Biochemist: The site on this Rhodospirillales inositol-1-monophosphatase mixes acidic side chains with hydrophobic ones, across a helical stretch and nearby loops. How does a nanobody cover the greasy parts while satisfying polar groups that would otherwise face water?

The target sequence is: MDPARVAEIMHEAAEAEILPRFRTLERHEISEKSPGDLVTVADRAAEALLTKRLRGLIPGALVVGEEAHEVSPDALAELSDADWAWIIDPLDGTHNFAHGTPRFAVIVALARRGETAFGWILDPVTGRLATAQSGGGAMIGGKRLILPAARPLARMTGSLGQKIADRLRARAEAPDAPPIPRGFTRYRTVGLEYMDLAEGKLDFARYAGRLMPWDHAAGELMYREAGGHAAMTGDGRAYAPGGKRPGGALLLAPDPDAWAALGALMP

The starting nanobody is: QLQLVESGGGLVQAGGSLRLSCTASGSMRWSGWFRQGPGKEREFVASISWDGSRTYYVDSVKGRFTISRDNAKNTLYLQMNSLKSEDTAVYYCAAILKSGDNLSKHWGKGTRVTVSS

In silico complex, binder last:
């Protein structure tokens, strides 16, 4: 399998199937299709293309995707035992896509026996492509990503859910409150958050919920390969796309000390 | 104000050629051509990546149409050869344009191509 070939396939899916359907005149002049219908068509067309082309790179590889999961949920359960599995999110940021906001991503991971071996995140709008290989580092545009030294916690900006962010802000109003991060943000496109995390443009992120591998596998590897620390808050173990999730959240921080400090603030 | 302006449309006999141009008021990222024929929905024709290295075409025009771009002039081209009557349409330019830190998709007003038998 050639990592550059995966990148070419991702560009093809974005440029042939996703971008042409972003804010078409059909939605504005002849209202035969709603924005939600165009999202569905783009998502399905891109997933079909990615599935066909990626399967051709590794004959017999399992393919796990958001659309394929709705039809055949058994593929996700097989991820831990598969020698090779492609994990695909063809259109991350469907809300942004539907509303004409040009912030969405294509995400691909390749896992071996439930552990992420390679990750790719493409921003179709800018053309930026981030890659990571387990033990091989992370890159954007041929440039190796190495996180800068962690900022003091009070100067950090990160991605955090609204409810937790509101609780931290309210607690910080108390006279003797410990410091909290400077800012909290959400892009509504987890792939683009991971790219900014890996570049050090965001200092941390906390993701809760199902933590589906098509949203997290590539980005989690990419952040670790850039020098960041990523672990589940429940037991401190690394995220694995094929593993059981022990509860809590996936917390990403510049180093283990920052991870522990942020985790102590965020239940 | 971000704009895309098409030119080069006209009347041409079947088998003939036309070259469409689209000039952008700013730097183009992804860009492409669409067309709307009589009684039809607007359809994708061709697109080109930001650096020109990747091109994509709808099957009905492969081998006959060539998309290209000149980033120094912020201009997108569509060379249309071996034209057929079914290529009769209004042709629209679309591109992702950058203004400061913001990116947005824009459309031109269209240029008419009529292919006579």
């Amino acid at each position: 399998m050639d990592p550059a070939r995966v990148a070419e396939i991702m560009h093809e899916a974005a440029e042939a199937e996703i971008l042409p359907r972003f804010r078409t005149l059909e939605r504005h002049e002849i209202s035969e299709k709603s924005p939600g219908d165009l999202v569905t068509v783009a998502d399905r067309a891109a997933e079909a293309l990615l599935t066909k082309r990626l399967r051709g790179l590794i004959p017999g590889a399992l393919v796990v995707g958001e659309e394929a999961h709705e039809v055949s949920p058994d593929a996700l359960a097989e991820l831990s035992d598969a020698d090779w599995a492609w994990i695909i999110d063809p259109l991350d940021g469907t809300h942004n896509f539907a509303h004409g906001t040009p912030r969405f991503a294509v995400i691909v991971a390749l896992a071996r026996r439930g552990e992420t071996a390679f990750g790719w995140i493409l921003d179709p709008v800018t053309g930026r492509l981030a890659t990571a290989q387990s033990g091989g580092g992370a890159m954007i545009g041929g440039k190796r990503l190495i996180l800068p030294a962690a900022r003091p916690l009070a100067r950090m900006t990160g991605s955090l859910g609204q409810k937790i962010a509101d609780r931290l802000r309210a607690r910080a109003e108390a006279p003797d409150a410990p410091p909290i991060p400077r800012g909290f943000t959400r892009y509504r496109t987890v792939g683009l958050e991971y790219m900014d995390l890996a570049e050090g443009k965001l200092d941390f992120a906390r993701y809760a919920g199902r933590l589906m591998p098509w949203d997290h596998a590539a980005g989690e590897l990419m952040y670790r390969e850039a020098g960041g620390h990523a672990a589940m808050t429940g037991d401190g173990r690394a995220y694995a796309p094929g593993g059981k999730r022990p509860g809590g959240a996936l917390l990403l921080a510049p180093d283990p000390d920052a991870w522990a400090a942020l985790g102590a603030l965020m239940p | 104000q971000l704009q895309l302006v098409e030119s080069g449309g006209g009347l041409v006999q079947a088998g003939g050629s036309l070259r469409l141009s689209c000039t952008a008021s700013g730097s183009m990222r992804w860009s492409g051509w669409f067309r709307q024929g009589p009684g039809k929905e607007r359809e994708f024709v061709a697109s080109i990546s930001w650096d020109g290295s990747r091109t994509y075409y709808v099957d009905s025009v492969k081998g006959r149409f060539t998309i290209s771009r000149d980033n120094a002039k912020n201009t997108l081209y569509l060379q249309m050869n071996s034209l057929k009557s079914e290529d009769t349409a209004v042709y629209y330019c679309a591109a992702i344009l950058k203004s400061g830190d913001n990116l947005s998709k824009h459309w031109g007003k269209g240029t008419r191509v009529t292919v006579s038998s």

Structural biologist: We can compare mutants one at a time with the current lead, the best design so far. The structures and outcomes are all computed predictions, with no binding measurements behind them. Numbering runs sequentially along each chain and follows no antibody scheme.

Biochemist: Does the Y56P mutant gain or lose affinity compared with the start?

Structural biologist: It is predicted to lose affinity. Binder Tyr56 lies against target Glu12, Glu15 and Ala16 and hydrogen-bonds to Glu15. The mutant has no reliable placement on the target, plausibly because proline lacks both the aromatic ring and the hydroxyl, and also constrains the backbone.

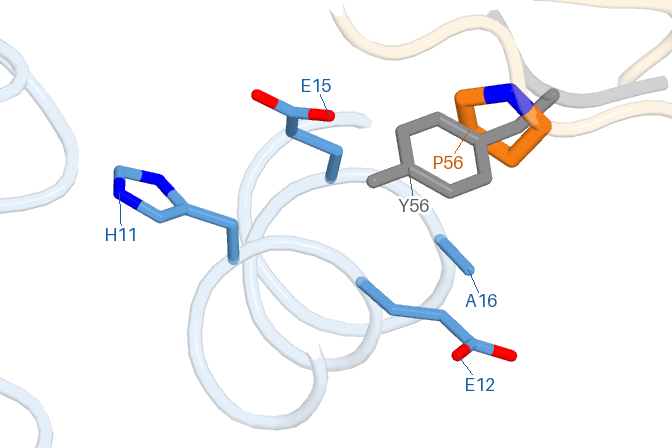
Y56P near target His11, Glu12, Glu15 and Ala16, with the old side chain gray, the new one orange and target residues blue. Each close-up shows one of several predicted models, with close polar atoms joined by dashes; the text follows the consensus of the predictions, so the two can differ.

Biochemist: How does W30F alter recognition of the target?

Structural biologist: Predicted recognition worsens sharply. Binder Trp30 rests against target Glu15, Leu19 and Pro20 and hydrogen-bonds to the Glu15 backbone. Phenylalanine is smaller and has no ring NH to donate. Either difference could matter, but the mutant's pose is too uncertain to tell.

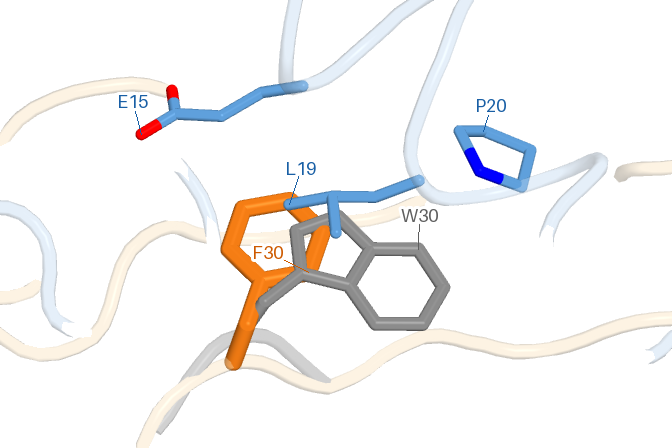
W30F overlaid on the earlier design's pose, with target Glu15, Leu19 and Pro20.

Biochemist: Is R54S expected to enhance or reduce affinity?

Structural biologist: It is expected to reduce it greatly. Binder Arg54 leans on target His11 and Glu15 and forms a salt bridge with that glutamate. No dependable complex emerges with serine, which is neutral and probably too short to reach them.

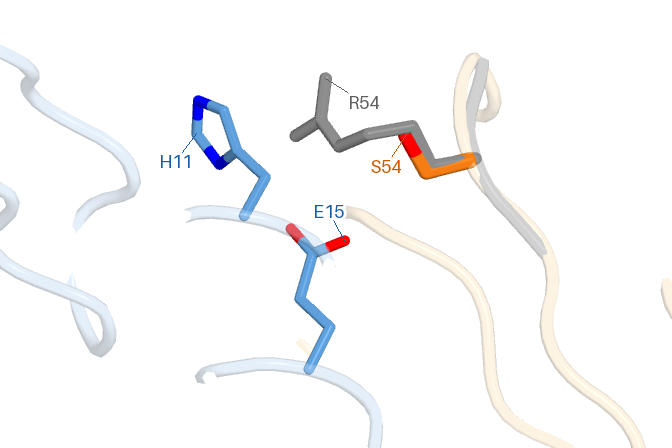
R54S overlaid on the earlier pose, with target His11 and Glu15.

Biochemist: With W30Y, does the nanobody hold the target better or worse than the current lead?

Structural biologist: Far worse, by prediction, and the binder's position becomes uncertain. Tyrosine can donate a hydrogen bond, but its hydroxyl sits differently from the indole NH, so it may be unable to reach the target's Glu15 backbone while covering Leu19 and Pro20.

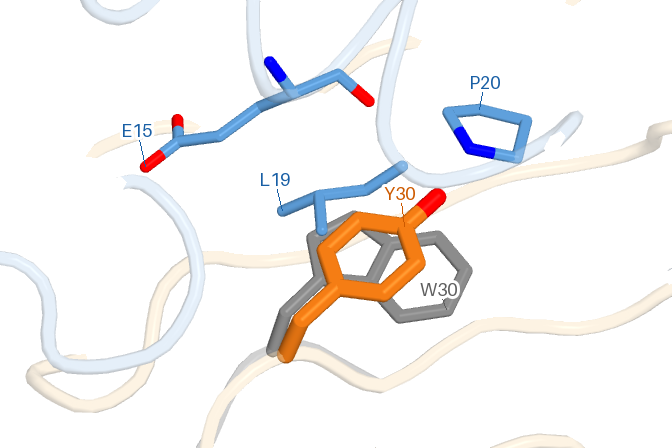
W30Y overlaid on the earlier pose, with target Glu15, Leu19 and Pro20.

Biochemist: Does S49H gain or lose affinity?

Structural biologist: It loses a great deal of predicted affinity. Binder Ser49 only grazes target Glu15, so there is little direct contact to forfeit. The mutant cannot be placed with confidence; my inference is that an imidazole crowds the binder residues gathered around that glutamate.

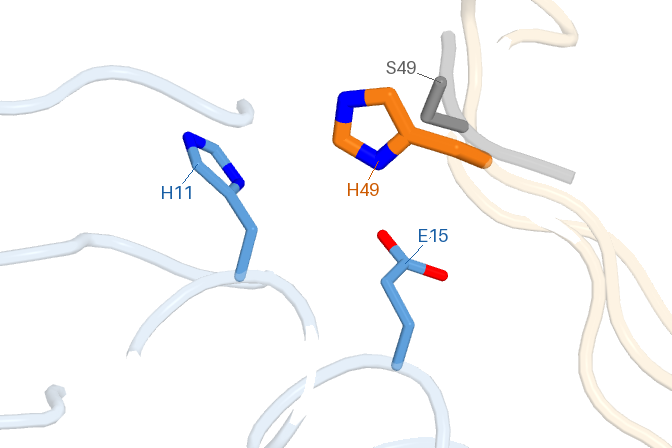
S49H with target His11 and Glu15.

Biochemist: What does S49K do to recognition?

Structural biologist: Modelled recognition deteriorates badly, with no trustworthy arrangement of the chains. Lysine could in principle pair with target Glu15, but binder Arg54 already does so, and a long side chain may not fit where serine sits.

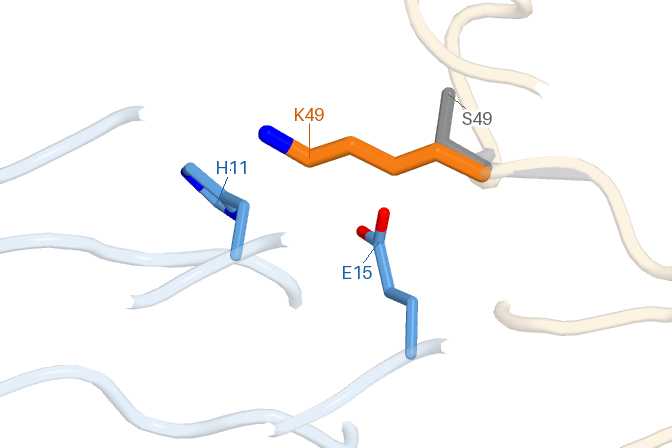
S49K overlaid on the earlier pose, with target His11 and Glu15.

Biochemist: Would R54K be affinity-enhancing or affinity-reducing?

Structural biologist: It is expected to be strongly reducing. The positive charge stays, yet the binding mode is unresolved. Arginine's longer reach and flat guanidinium probably let it lie against target His11 while pairing with Glu15, a geometry that lysine's amine would struggle to copy.

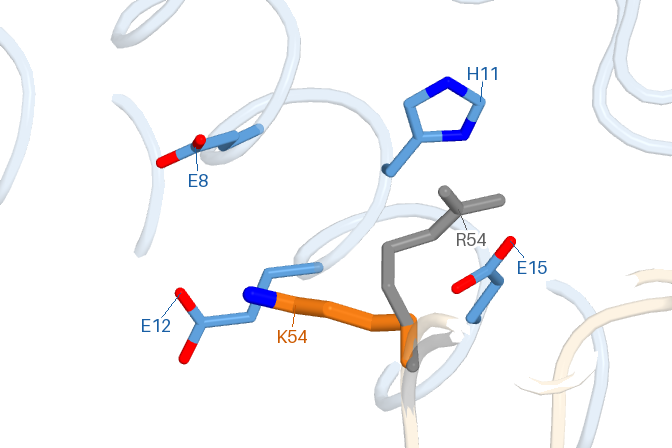
R54K overlaid on the earlier pose, with target Glu8, His11, Glu12 and Glu15.

Biochemist: Tell me whether L103Y binds better or worse than the current lead.

Structural biologist: Better, in the prediction. Binder Leu103 touches target Val125, in a loop. Tyr103 keeps that contact and extends to Thr126, so the broader ring seems to cover more of the loop. This mutant replaces the start as the current lead.

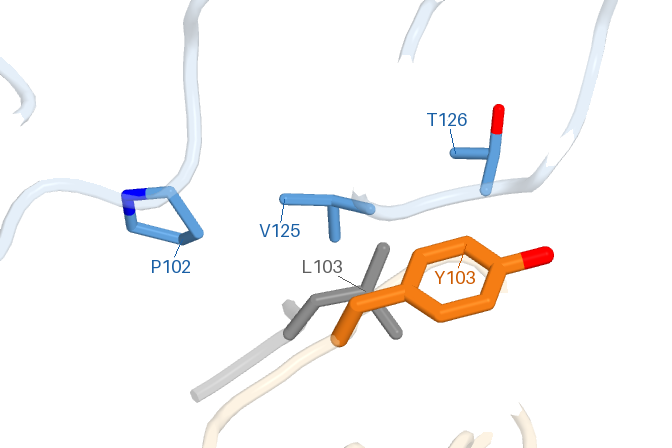
L103Y with target Pro102, Val125 and Thr126.

Biochemist: With S31A added, does the binder gain or lose affinity?

Structural biologist: It gains predicted affinity. Neither serine nor alanine at binder position 31 makes a persistent contact with the target, so contacts don't explain it. An effect on the binder's own packing next to Trp30 is possible, but speculative. The current lead now carries S31A and L103Y.

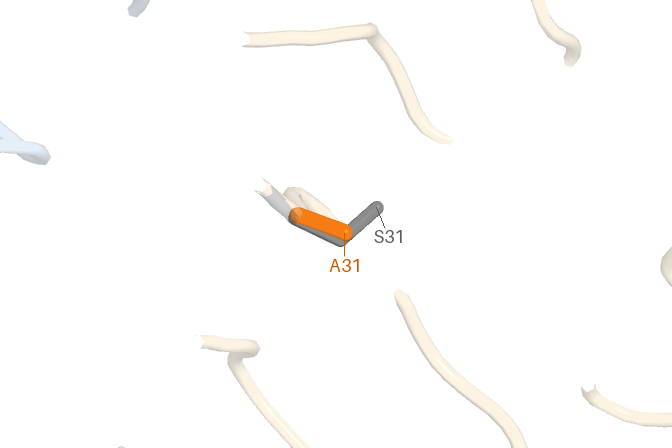
S31A, with the old binder overlaid on the new pose and no target residue close enough to draw.

Biochemist: How does R54D change recognition?

Structural biologist: Computed recognition becomes much poorer. In the current lead, binder Arg54 still meets target His11 and pairs with Glu15. Aspartate yields no credible pose, presumably because it removes the salt bridge and brings a negative charge toward an acidic helix.

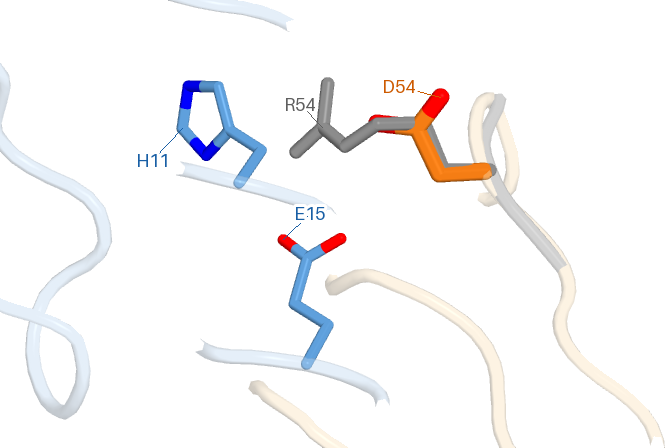
R54D overlaid on the earlier pose, with target His11 and Glu15.

Biochemist: Should S49T enhance or reduce affinity?

Structural biologist: A large reduction is expected. Binder Ser49 just brushes target Glu15, and threonine keeps its hydroxyl, yet the complex becomes ill-defined. Taken with histidine and lysine, this suggests a position with no room even for an added methyl, though the contacts alone don't establish that.

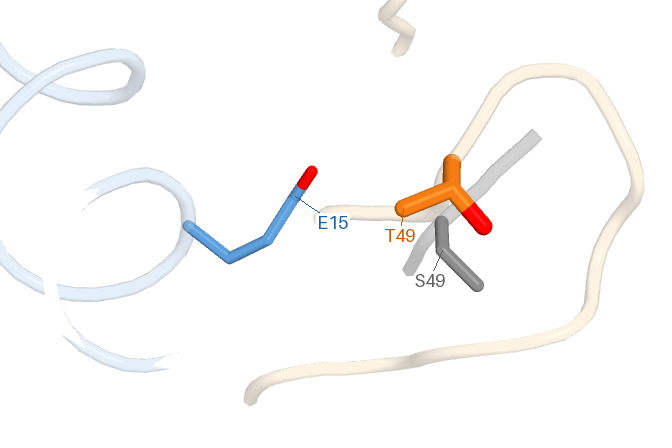
S49T with target Glu15.

Biochemist: Does the K105M mutant bind the target better or worse than the current lead?

Structural biologist: Predicted binding is much worse. Binder Lys105 hydrogen-bonds to the backbone of target Leu19, Pro20 and Phe22, and lies along Phe22 and Thr24. Methionine has a similar length but offers nothing to those carbonyls, which may be why the mutant finds no settled position.

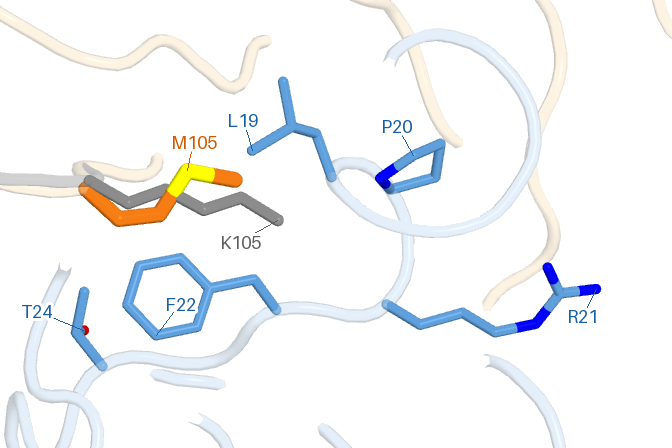
K105M overlaid on the earlier pose, with target Leu19, Pro20, Arg21, Phe22 and Thr24.

Biochemist: Does the Y103M mutant gain or lose affinity?

Structural biologist: It is predicted to lose heavily. Binder Tyr103 spans target Val125 and Thr126, whereas methionine leaves the binder's placement uncertain. Leucine also supports contact with this loop, so a ring isn't obligatory; perhaps a flexible, unbranched chain presents a poorer surface than either.

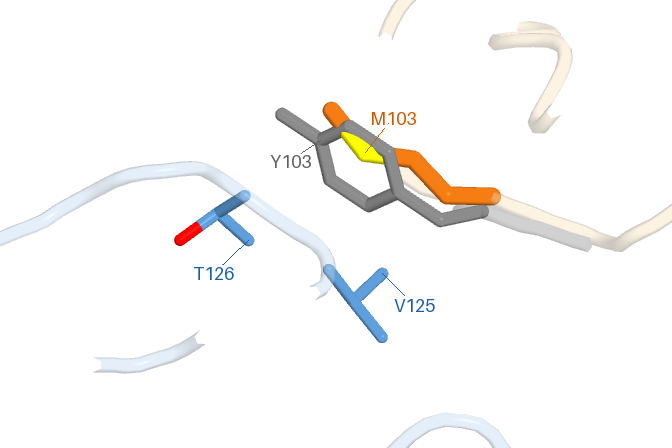
Y103M overlaid on the earlier pose, with target Val125 and Thr126.

Biochemist: How does R54E affect recognition?

Structural biologist: Recognition worsens greatly in the model, and no clear pose remains. Glutamate reaches farther than aspartate, but it too would replace binder Arg54's attraction to target Glu15 with likely repulsion.

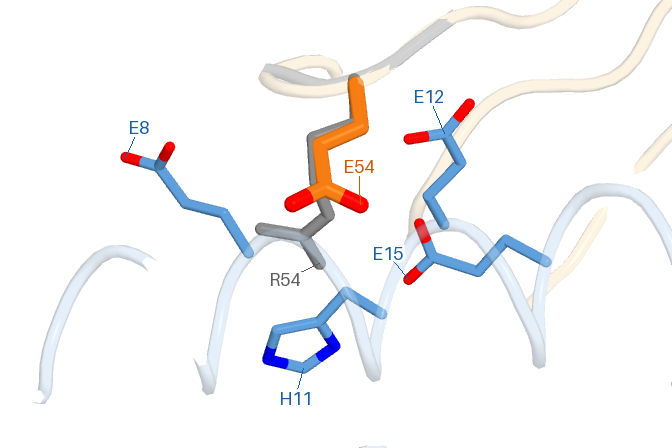
R54E overlaid on the earlier pose, with target Glu8, His11, Glu12 and Glu15.

Biochemist: With S31A and L103Y present, is W30Y enhancing or reducing?

Structural biologist: It is expected to reduce affinity markedly. Here the contacts can be read: binder Tyr30 still sits against target Glu15, Leu19 and Pro20, and binder Ile96 picks up target Val125, but the hydrogen bond to the Glu15 backbone is gone. That points to the indole's hydrogen bond as important, consistent with the phenylalanine mutant.

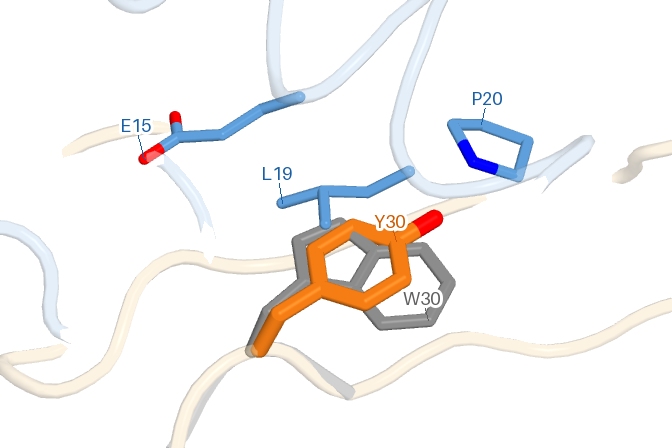
W30Y with target Glu15, Leu19 and Pro20.

Biochemist: Tell me whether I96Y leaves the nanobody binding the target better or worse than the current lead.

Structural biologist: Far worse, as computed. In the current lead, binder Ile96 nestles against target Phe22. The tyrosine mutant has no convincing placement, and I suspect its ring is a poor fit for that space.

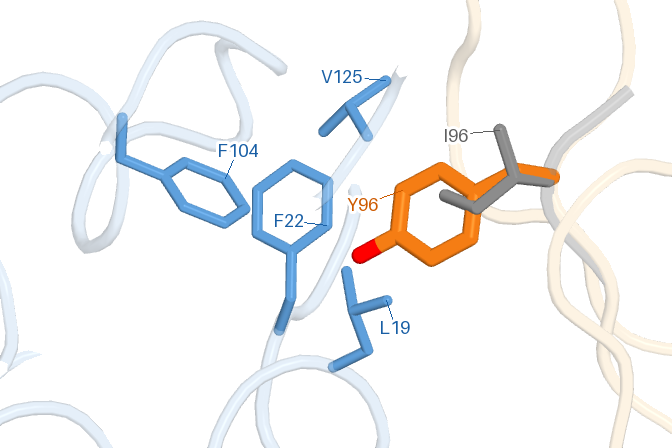
I96Y overlaid on the earlier pose, with target Leu19, Phe22, Phe104 and Val125.

Biochemist: Does I96L gain or lose affinity?

Structural biologist: Predicted affinity falls steeply, and the pose is too doubtful to say whether contact with target Phe22 survives. Leucine matches isoleucine in size but branches farther from the backbone, so shape appears to matter here as well as bulk.

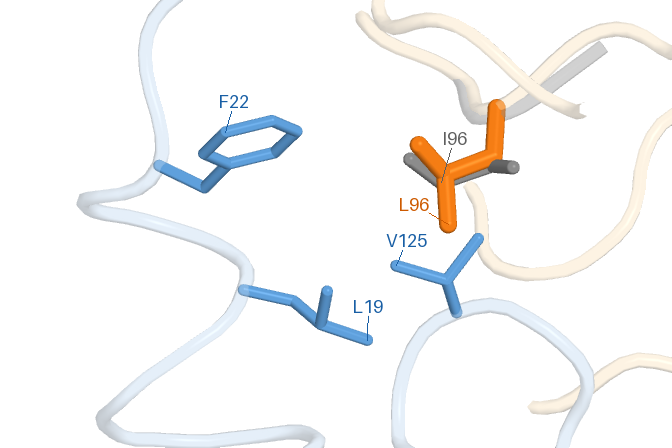
I96L overlaid on the earlier pose, with target Leu19, Phe22 and Val125.

Biochemist: Which design comes out best overall?

Structural biologist: The one with the S31A and L103Y substitutions. It is predicted to bind far better than the start, though confidence in its interface is only moderate.

Its sequence is: QLQLVESGGGLVQAGGSLRLSCTASGSMRWAGWFRQGPGKEREFVASISWDGSRTYYVDSVKGRFTISRDNAKNTLYLQMNSLKSEDTAVYYCAAILKSGDNYSKHWGKGTRVTVSS

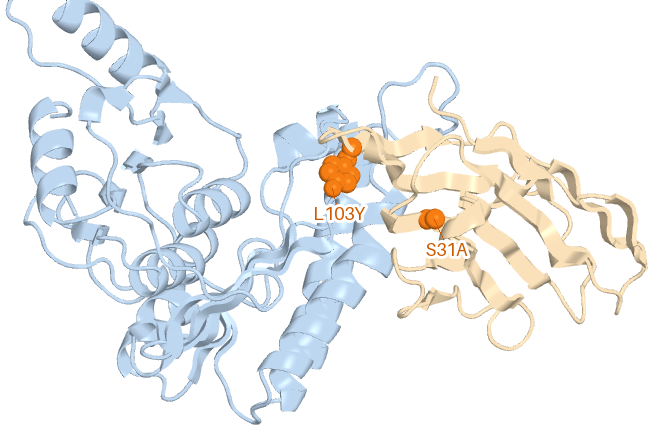
The whole final complex, with the target pale blue, the binder pale orange and the side chains that differ from the start as orange spheres.

Biochemist: So what does this target want from a binder?

Structural biologist: The predictions favor surrounding target Glu15 with precisely placed partners. On the binder, that means arginine at 54 for the salt bridge, tyrosine at 56 for packing and a hydrogen bond, and tryptophan at 30 to bond to the backbone while covering target Leu19 and Pro20. Binder Ser47 also bonds to that backbone, and Phe34 and Phe44 meet target Pro20, though no substitution tests them.

Toward the loops, they favor binder Lys105 for the target's backbone carbonyls, Ile96 against target Phe22, and Tyr103 across target Val125 and Thr126. Small residues suit binder positions 31 and 49, alanine and serine respectively.

They argue against an acidic or shorter residue at 54, proline at 56, added bulk at 49, and methionine at 103 or 105. Even conservative swaps, such as lysine for Arg54, leucine for Ile96 or a smaller aromatic for Trp30, are disfavored, which suggests that this site needs matching shape and hydrogen-bond geometry as well as matching charge and hydrophobicity.